# Substitutions in a nanobody against a Lacihabitans protein tyrosine phosphatase

Target, a protein tyrosine phosphatase from Lacihabitans (possibly one domain of it): MEKLLFVCSRNKRRSLTAETIYRDNTVYDVKSCGTNTGARVKITAGLIGWADKIIFMEKRHKELASKSFGDSLAKKQIYVLNIKDVYEYLDSKLVDKLKLKMADLNLII

Starting nanobody, numbered sequentially along the chain: EVQLVESGGGLVQAGGSLRLSCVASGITLRNSITAWYRQPPGNERDWVATILRRNTGYADSVKGRFTVSRDNAKNTLYLQMNSLEPEDTATYYCWDTDNLIWGQGTLVTVSS

Predicted structure:
Amino acid sequence: MEKLLFVCSRNKRRSLTAETIYRDNTVYDVKSCGTNTGARVKITAGLIGWADKIIFMEKRHKELASKSFGDSLAKKQIYVLNIKDVYEYLDSKLVDKLKLKMADLNLII
Amino acid sequence: EVQLVESGGGLVQAGGSLRLSCVASGITLRNSITAWYRQPPGNERDWVATILRRNTGYADSVKGRFTVSRDNAKNTLYLQMNSLEPEDTATYYCWDTDNLIWGQGTLVTVSS
Repeated sequence: MEKLLFVCSRNKRRSLTAETIYRDNTVYDVKSCGTNTGARVKITAGLIGWADKIIFMEKRHKELASKSFGDSLAKKQIYVLNIKDVYEYLDSKLVDKLKLKMADLNLII
Repeated sequence: EVQLVESGGGLVQAGGSLRLSCVASGITLRNSITAWYRQPPGNERDWVATILRRNTGYADSVKGRFTVSRDNAKNTLYLQMNSLEPEDTATYYCWDTDNLIWGQGTLVTVSS
């Protein structure tokens, strides 16, 4: 199964929503994390090593992760969805936007 | 054909409770991403709540007052609305994200 890691700031809204909607399908194994100190699950080298593809919600998340894990990230396929932090967890508008952005990048069928 | 039909709307006093139902046909709600929206008079549709399997999400304005749930045997989505306020007055719709389909709506009027 292909392994996807979704990353935002706090891992409470955007990346957690992505994990929830793509969890339990037959094609992907998914996890999520955040770049901020107080995140639900903080990004680690272990999570990066686990992933086949790393999907950031914003460019700034990629930049922040690169400061600590640049070498680990250099070996991975990296994507940026450009989804702003304006949605609650499982907001249907966020779900729709995630589906559209993932499909546009040919990441999810 | 895929169809979503809401019911359970009506007139209720502030502080009261109401349970809305959304019966689905042509799809199975068990693994579907489904949501409640509401459209106050003269305004856009606003997201209220989402359910996917055992996970739920709520708009800040309804957290602690509204509960979304699903009965898989009846293929029915529910919205339990407690501590209703006049600002909750709206037409309530169910929405299925996977099939991009709306129900016809059910009107909830909350009086002072």

Nothing here is measured in a lab: every structure and outcome is a computed prediction.

## The CDR2 and CDR3 contacts

Trial 1. Binder Leu52 packs against the target's Thr20 and Ile21. Does L52F leave affinity intact?

Prediction: Yes, affinity is about the same, and the starting design remains the current lead. Phe52 keeps only the Ile21 contact, while new contacts from binder Arg53 and Thr97 may compensate.

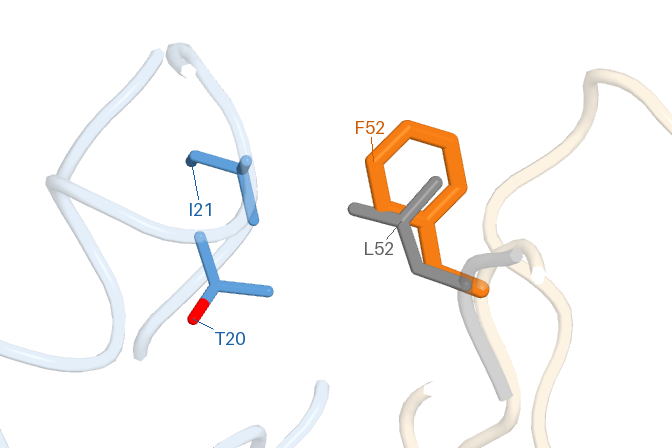
L52F beside Thr20 and Ile21, with the old side chain gray, the new one orange and target residues blue. Only one of the repeated predictions is pictured each time, with dashes for its possible hydrogen bonds; the discussion ignores those that don't recur across predictions.

Trial 2. Binder Ala35 grazes target Ser92. Arg53 bonds to the target's Thr20 backbone and Asp24, and Thr97 meets its Ser92 and Lys99. Would you expect A35S/R53K/T97E to loosen the hold?

Prediction: Yes, it loosens sharply, and no reliable binding arrangement emerges. Lysine keeps arginine's charge but offers fewer hydrogen bonds, though any of the three substitutions could be responsible.

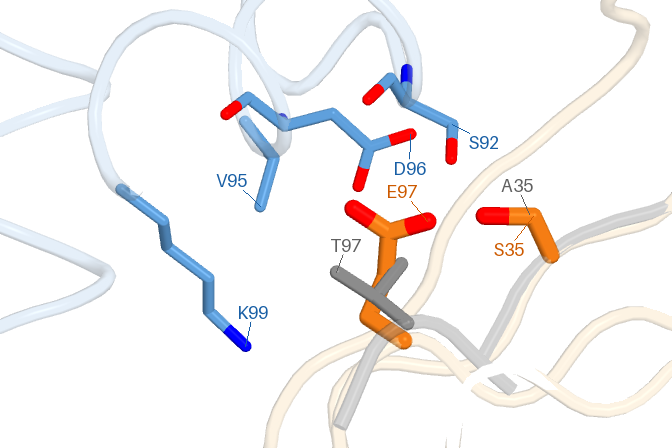
T97E and A35S, overlaid on the earlier pose, near target Ser92, Val95 and Lys99.

Trial 3. Binder Arg54 has no lasting target contact, and Asp98 forms a salt bridge with target Lys99. Is R54E/D98N an improvement or a regression?

Prediction: An improvement, and it becomes the current lead. Glu54 brushes target Arg23, and Asn98 only grazes Lys99, so that salt bridge appears dispensable. Swapping a positive charge for a negative one near Arg23 may help, but neither substitution is tested alone.

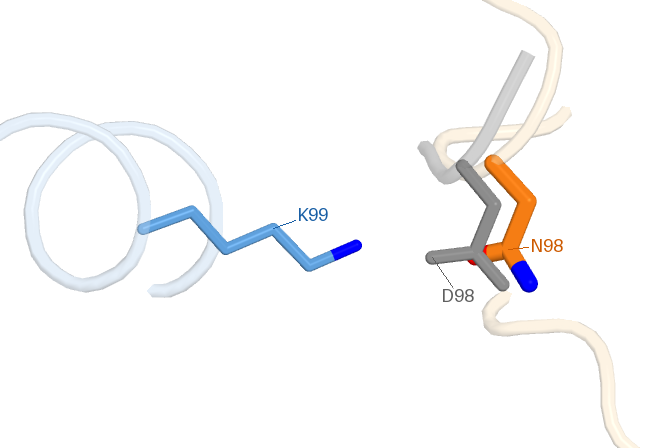
D98N beside target Lys99.

## Around target Ile21 and Leu90

Trial 4. Binder Ile33 packs against target Ile21 and Val95, and Asn55 against target Thr20. Does I33L/N55I weaken binding?

Prediction: Yes, greatly, and the model cannot place the binder with confidence. Leucine branches differently from isoleucine, and Ile55 gives up a polar amide; either could spoil the fit.

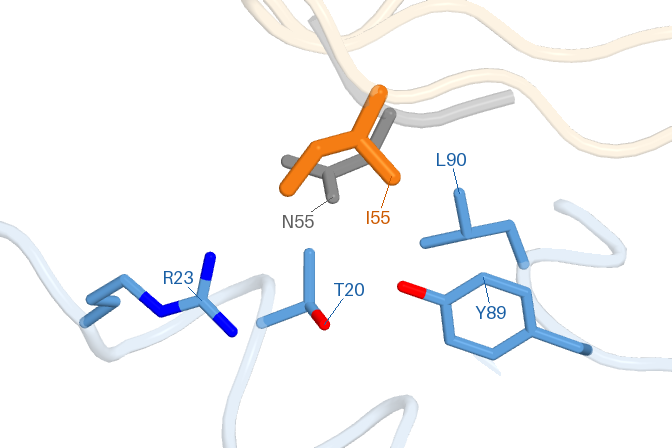
N55I near target Thr20, Arg23, Tyr89 and Leu90.

Trial 5. Binder Thr50 rests on target Leu90 and hydrogen-bonds to its backbone. Does T50V hurt binding?

Prediction: Yes, badly, leaving no dependable pose. Valine is nearly the same shape as threonine but has a methyl in place of the hydroxyl. This single substitution therefore points to the hydrogen bond as an anchor.

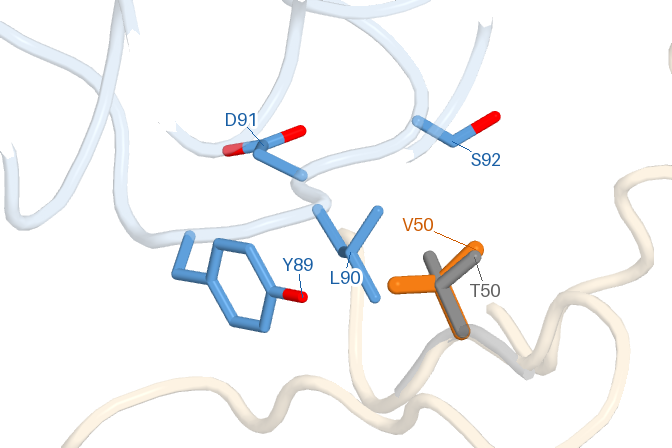
T50V, overlaid on the earlier pose, beside target Tyr89 through Ser92.

Trial 6. Binder Arg53 pairs with target Asp24, Asn55 lies against target Thr20, and Tyr58 skims target Glu88 and Tyr89. Does R53Y/N55D/Y58Q leave affinity intact?

Prediction: No, affinity drops steeply, and the docking becomes uncertain. Removing a positive charge and adding a negative one plausibly suits Asp24 poorly, although Gln58 may also contribute.

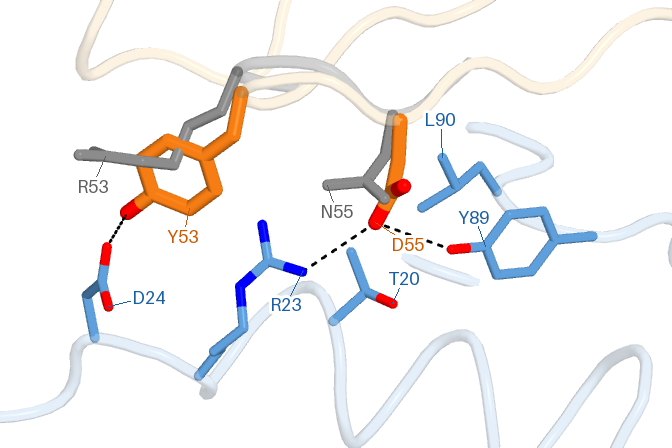
N55D and R53Y near target Thr20, Arg23 and Asp24.

Trial 7. Binder Leu52 covers target Thr20 and Ile21, while Thr56 and Tyr58 lightly touch the target's Glu88 to Leu90 stretch. Would you expect L52G/T56P/Y58Q to loosen the hold?

Prediction: Yes, considerably. The binder adopts a different pose, in which none of the three new residues keeps a stable contact. Glycine removes a packing side chain and proline constrains the backbone, so CDR2 may lose both grip and shape.

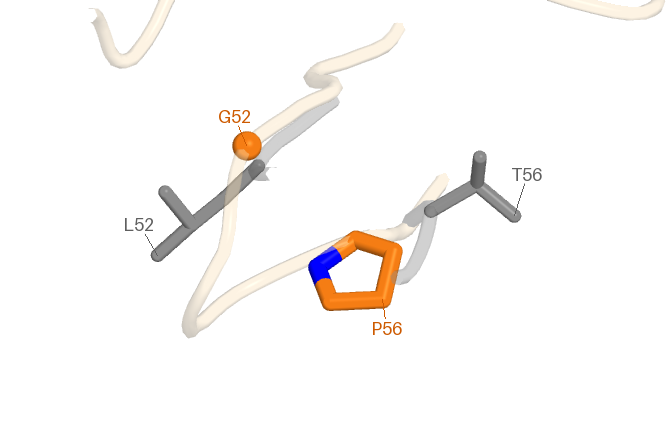
L52G and T56P, with the earlier binder overlaid on the variant's pose and no target residue near enough to draw.

Trial 8. Binder Ile33 sits against target Ile21 and Val95, and Gly57 just reaches target Tyr89 and Leu90. Is I33Y/G57F an improvement or a regression?

Prediction: A large regression, without a credible pose. Both positions gain an aromatic ring, and one or both may lack room for it.

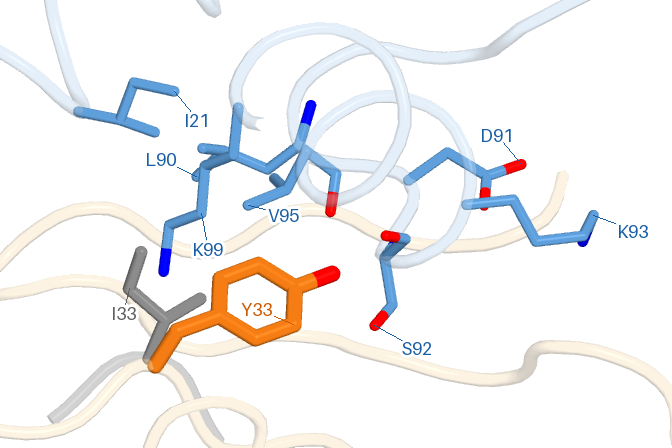
I33Y, overlaid on the earlier pose, near target Ile21, Ser92, Val95 and Lys99.

Trial 9. Binder Ile33 contacts target Ile21 and Val95, with Ala35 at the edge of target Ser92. Does I33Y/A35S weaken binding?

Prediction: Yes, severely, and the binder finds no clear position. Both substitutions bring hydroxyls toward a partly hydrophobic surface. Each has appeared in another poor variant, so the cause remains open.

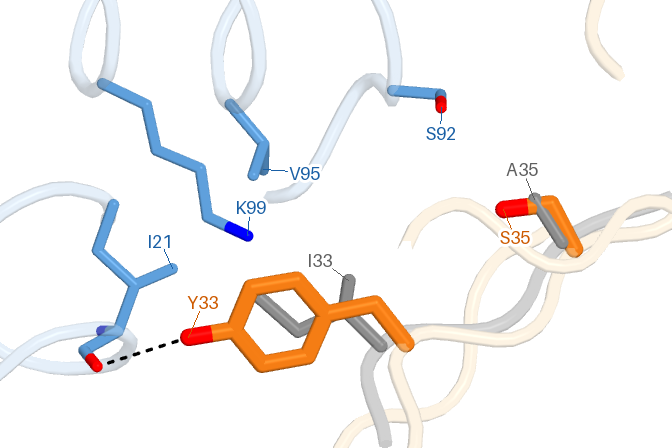
I33Y and A35S near target Ile21, Ser92 and Val95.

Trial 10. Binder Asn55 packs against target Thr20, and Gly57 grazes target Tyr89 and Leu90. Does N55Q/G57E hurt binding?

Prediction: Yes, heavily, with no trustworthy model of the complex. Glutamine lengthens the amide side chain, while glutamate adds bulk and charge near the target's acidic Glu88 and Asp91. Either might disturb CDR2.

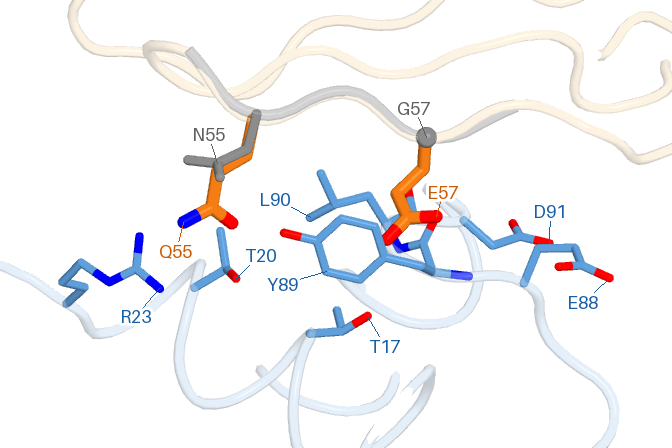
N55Q and G57E, overlaid on the earlier pose, near target Thr20, Glu88, Tyr89 and Leu90.

## Around target Ser92, Val95 and Asp24

Trial 11. Binder Ala35 makes only slight contact with target Ser92. Does A35M leave affinity intact?

Prediction: Affinity actually increases, and this variant becomes the current lead. Met35 packs against target Ser92 and Val95, probably filling space that alanine leaves empty. Binder Tyr37 loses its packing on Ser92, and binder Trp95 its hydrogen bond there. Binder Arg53 regains its bond to the target's Thr20 backbone, while coming close to the like-charged target Arg23.

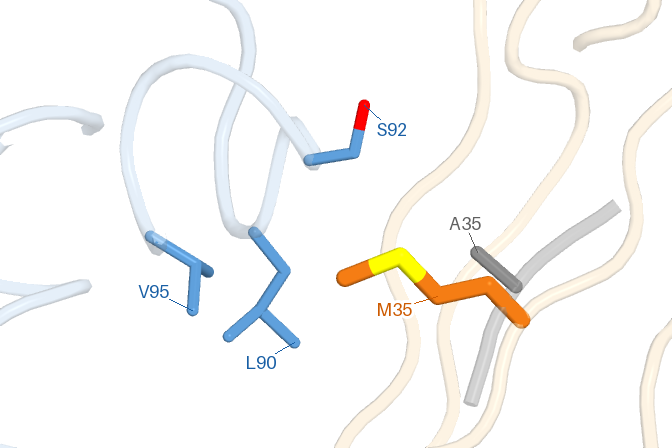
A35M beside target Leu90, Ser92 and Val95.

Trial 12. Binder Arg53 bonds to the target's Thr20 backbone and forms a salt bridge with its Asp24. Tyr58 brushes target Glu88 and Tyr89. Would you expect R53Y/Y58T to loosen the hold?

Prediction: Yes, it loosens markedly. Tyr53 packs against target Arg23 and Asp24 and hydrogen-bonds to Asp24, but the salt bridge and backbone bond are gone. Thr58 keeps the same faint contacts, making the loss of arginine the likelier cause.

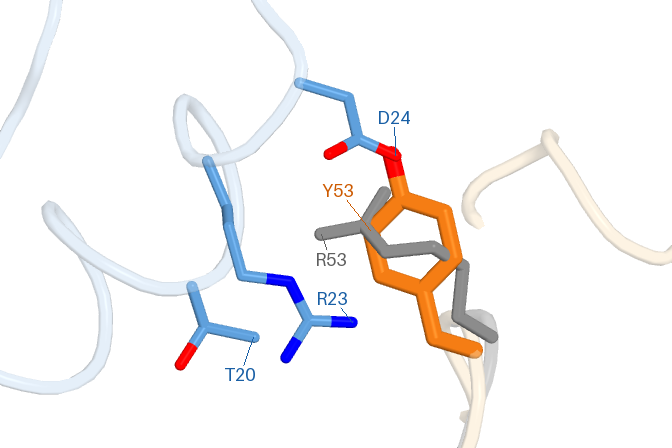
R53Y beside target Thr20, Arg23 and Asp24.

Trial 13. Binder Met35 rests on target Ser92 and Val95, Thr50 bonds to the target's Leu90 backbone, and Leu52 meets target Thr20 and Ile21. Is M35Q/T50L/L52W an improvement or a regression?

Prediction: A major regression, with no convincing pose. Leu50 lacks the hydroxyl, as Val50 does, which could be enough. A polar Gln35 and bulky Trp52 may add to the cost.

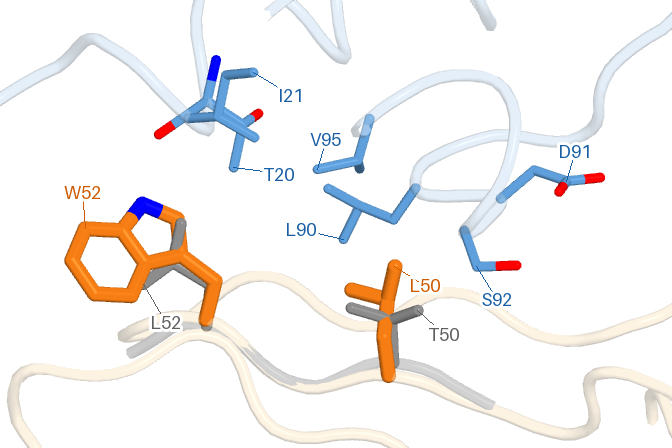
T50L and L52W, overlaid on the earlier pose, near target Thr20, Ile21 and Leu90.

Trial 14. Binder Ile33 packs against target Ile21, Gly57 skims target Tyr89 and Leu90, and Thr97 hydrogen-bonds to target Lys99. Does I33M/G57R/T97A weaken binding?

Prediction: Yes, drastically, and the binder's placement is unresolved. The variant reshapes a hydrophobic contact, replaces a glycine and removes a hydroxyl, and these effects cannot be separated.

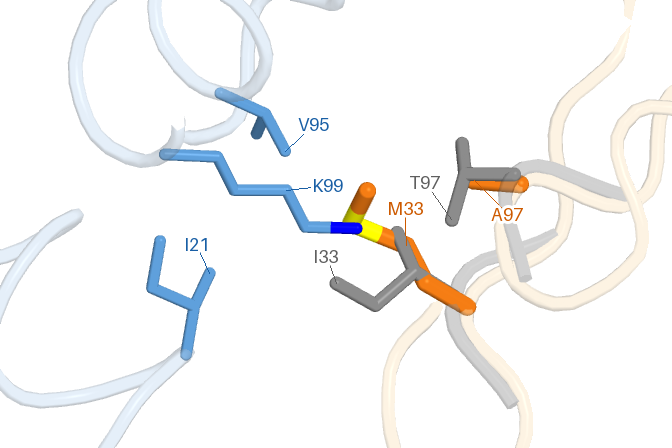
I33M and T97A, overlaid on the earlier pose, near target Ile21, Val95 and Lys99.

Trial 15. Binder Met35 packs against target Ser92 and Val95, and Tyr58 grazes target Glu88 and Tyr89. Does M35A/Y58S hurt binding?

Prediction: Yes, it hurts. Ala35 only brushes Ser92, and binder Tyr37 and Trp95 recover their contacts with it, while Ser58 touches as lightly as tyrosine. This mirrors trial 11 and suggests methionine's packing outweighs the contacts it displaces.

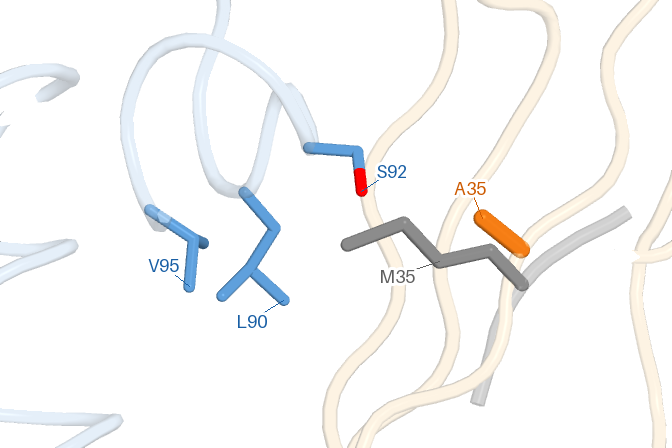
M35A beside target Leu90, Ser92 and Val95.

## CDR2 along the target's Thr20 helix and Leu90 loop

Trial 16. Binder Leu52 and Asn55 both lie against target Thr20, and Leu52 also reaches target Ile21. Does L52F/N55R leave affinity intact?

Prediction: No, affinity falls sharply. Phe52 keeps both contacts, and Arg55 packs against and hydrogen-bonds to target Thr20 and Tyr89. However, Arg55 sits near the positive target Arg23, and binder Arg53 loses its Thr20 backbone bond. Since L52F is neutral in trial 1, Arg55 is the stronger suspect.

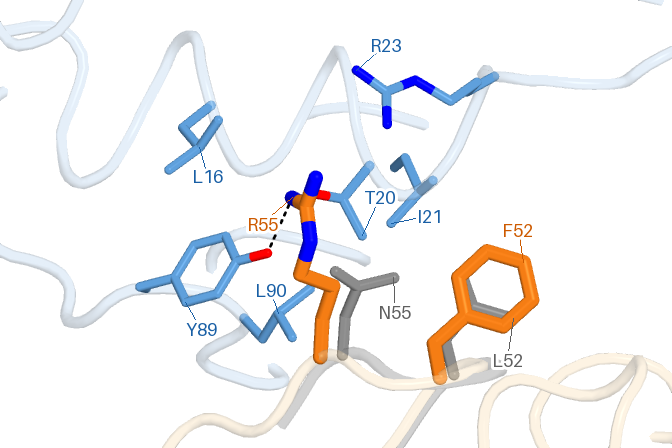
N55R and L52F near target Thr20, Ile21, Arg23 and Tyr89.

Trial 17. Binder Ser32 has no lasting target contact, Leu52 packs against target Thr20 and Ile21, and Thr97 hydrogen-bonds to target Lys99. Would you expect S32N/L52V/T97S to loosen the hold?

Prediction: No, it tightens, and this variant becomes the current lead. Asn32 makes no stable contact either, and Val52 touches only Thr20. Ser97 keeps the bond to Lys99 and adds a backbone hydrogen bond with it. The smaller side chains may let the surfaces settle together, but no substitution can be credited alone.

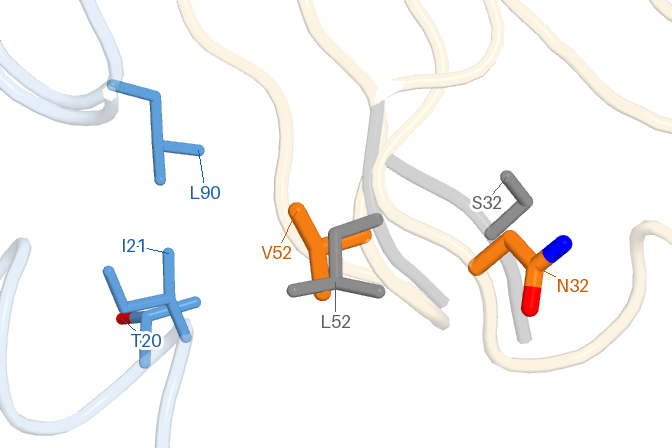
L52V and S32N, with target Thr20, Ile21 and Leu90.

Trial 18. Binder Thr50 bonds to the target's Leu90 backbone, Val52 rests on target Thr20, and Arg53 holds the Thr20 backbone and target Asp24. Is T50K/V52I/R53Y an improvement or a regression?

Prediction: A steep regression, with no reliable docking. Losing both the Thr50 hydroxyl and the Arg53 charge probably matters more than the extra carbon at position 52.

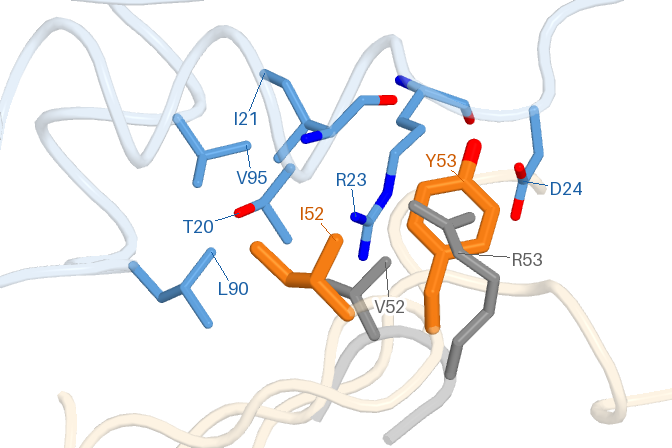
R53Y and V52I, overlaid on the earlier pose, near target Thr20, Ile21, Arg23 and Asp24.

Trial 19. Binder Gly57 just touches target Tyr89 and Leu90. Does G57L weaken binding?

Prediction: Yes, greatly, and no well-defined pose remains. Variants carrying Phe, Glu or Arg here also fare poorly. A side chain may crowd the target loop, or CDR2 may need a backbone shape that glycine allows.

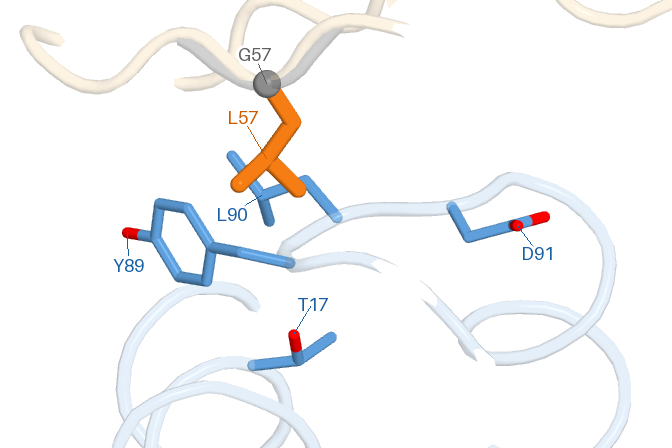
G57L, overlaid on the earlier pose, near target Tyr89, Leu90 and Asp91.

## The overall best design

The design from trial 17 carries S32N/A35M/L52V/R54E/T97S/D98N. It is predicted to bind far better than the starting nanobody, with a confidently modelled interface.

Its sequence: EVQLVESGGGLVQAGGSLRLSCVASGITLRNNITMWYRQPPGNERDWVATIVRENTGYADSVKGRFTVSRDNAKNTLYLQMNSLEPEDTATYYCWDSNNLIWGQGTLVTVSS

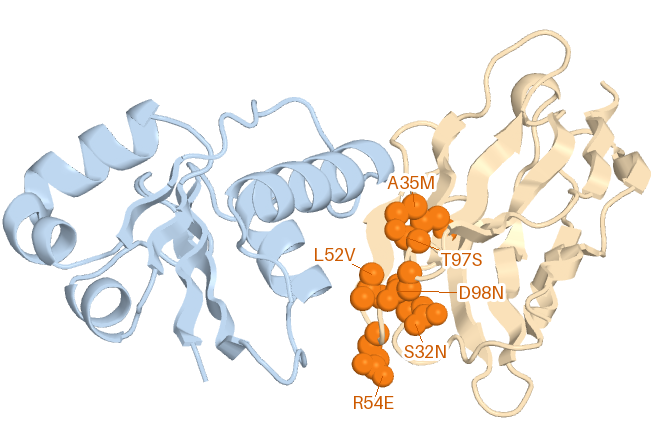
The final complex, with the target pale blue, the binder pale orange and side chains that differ from the start as orange spheres.

## What this target wants from a binder

The predictions favor hydrophobic side chains against the target's Ile21 and Val95: isoleucine at binder position 33 and methionine at 35. Along the target's Glu88 to Ser92 stretch, they favor the Thr50 hydroxyl for the Leu90 backbone and glycine at 57. Single substitutions support the choices at 35, 50 and 57. The binder's framework also meets this stretch, with Trp47 packing across it, Tyr37 bonding to Ser92 and Lys63 pairing with Glu88, though none of these is varied.

At the target's Thr20 and Asp24, the predictions favor binder Arg53, Asn55 and a hydrophobic residue at 52, where valine suffices. At target Lys99, they favor a small hydrogen-bonding residue such as Ser97, with no need for a salt bridge. These preferences, like that for Ile33, rest largely on combined substitutions.

The predictions argue against removing the hydroxyl at binder position 50, adding a side chain at 57 and, less certainly, giving up Arg53 or bringing more positive charge toward target Arg23.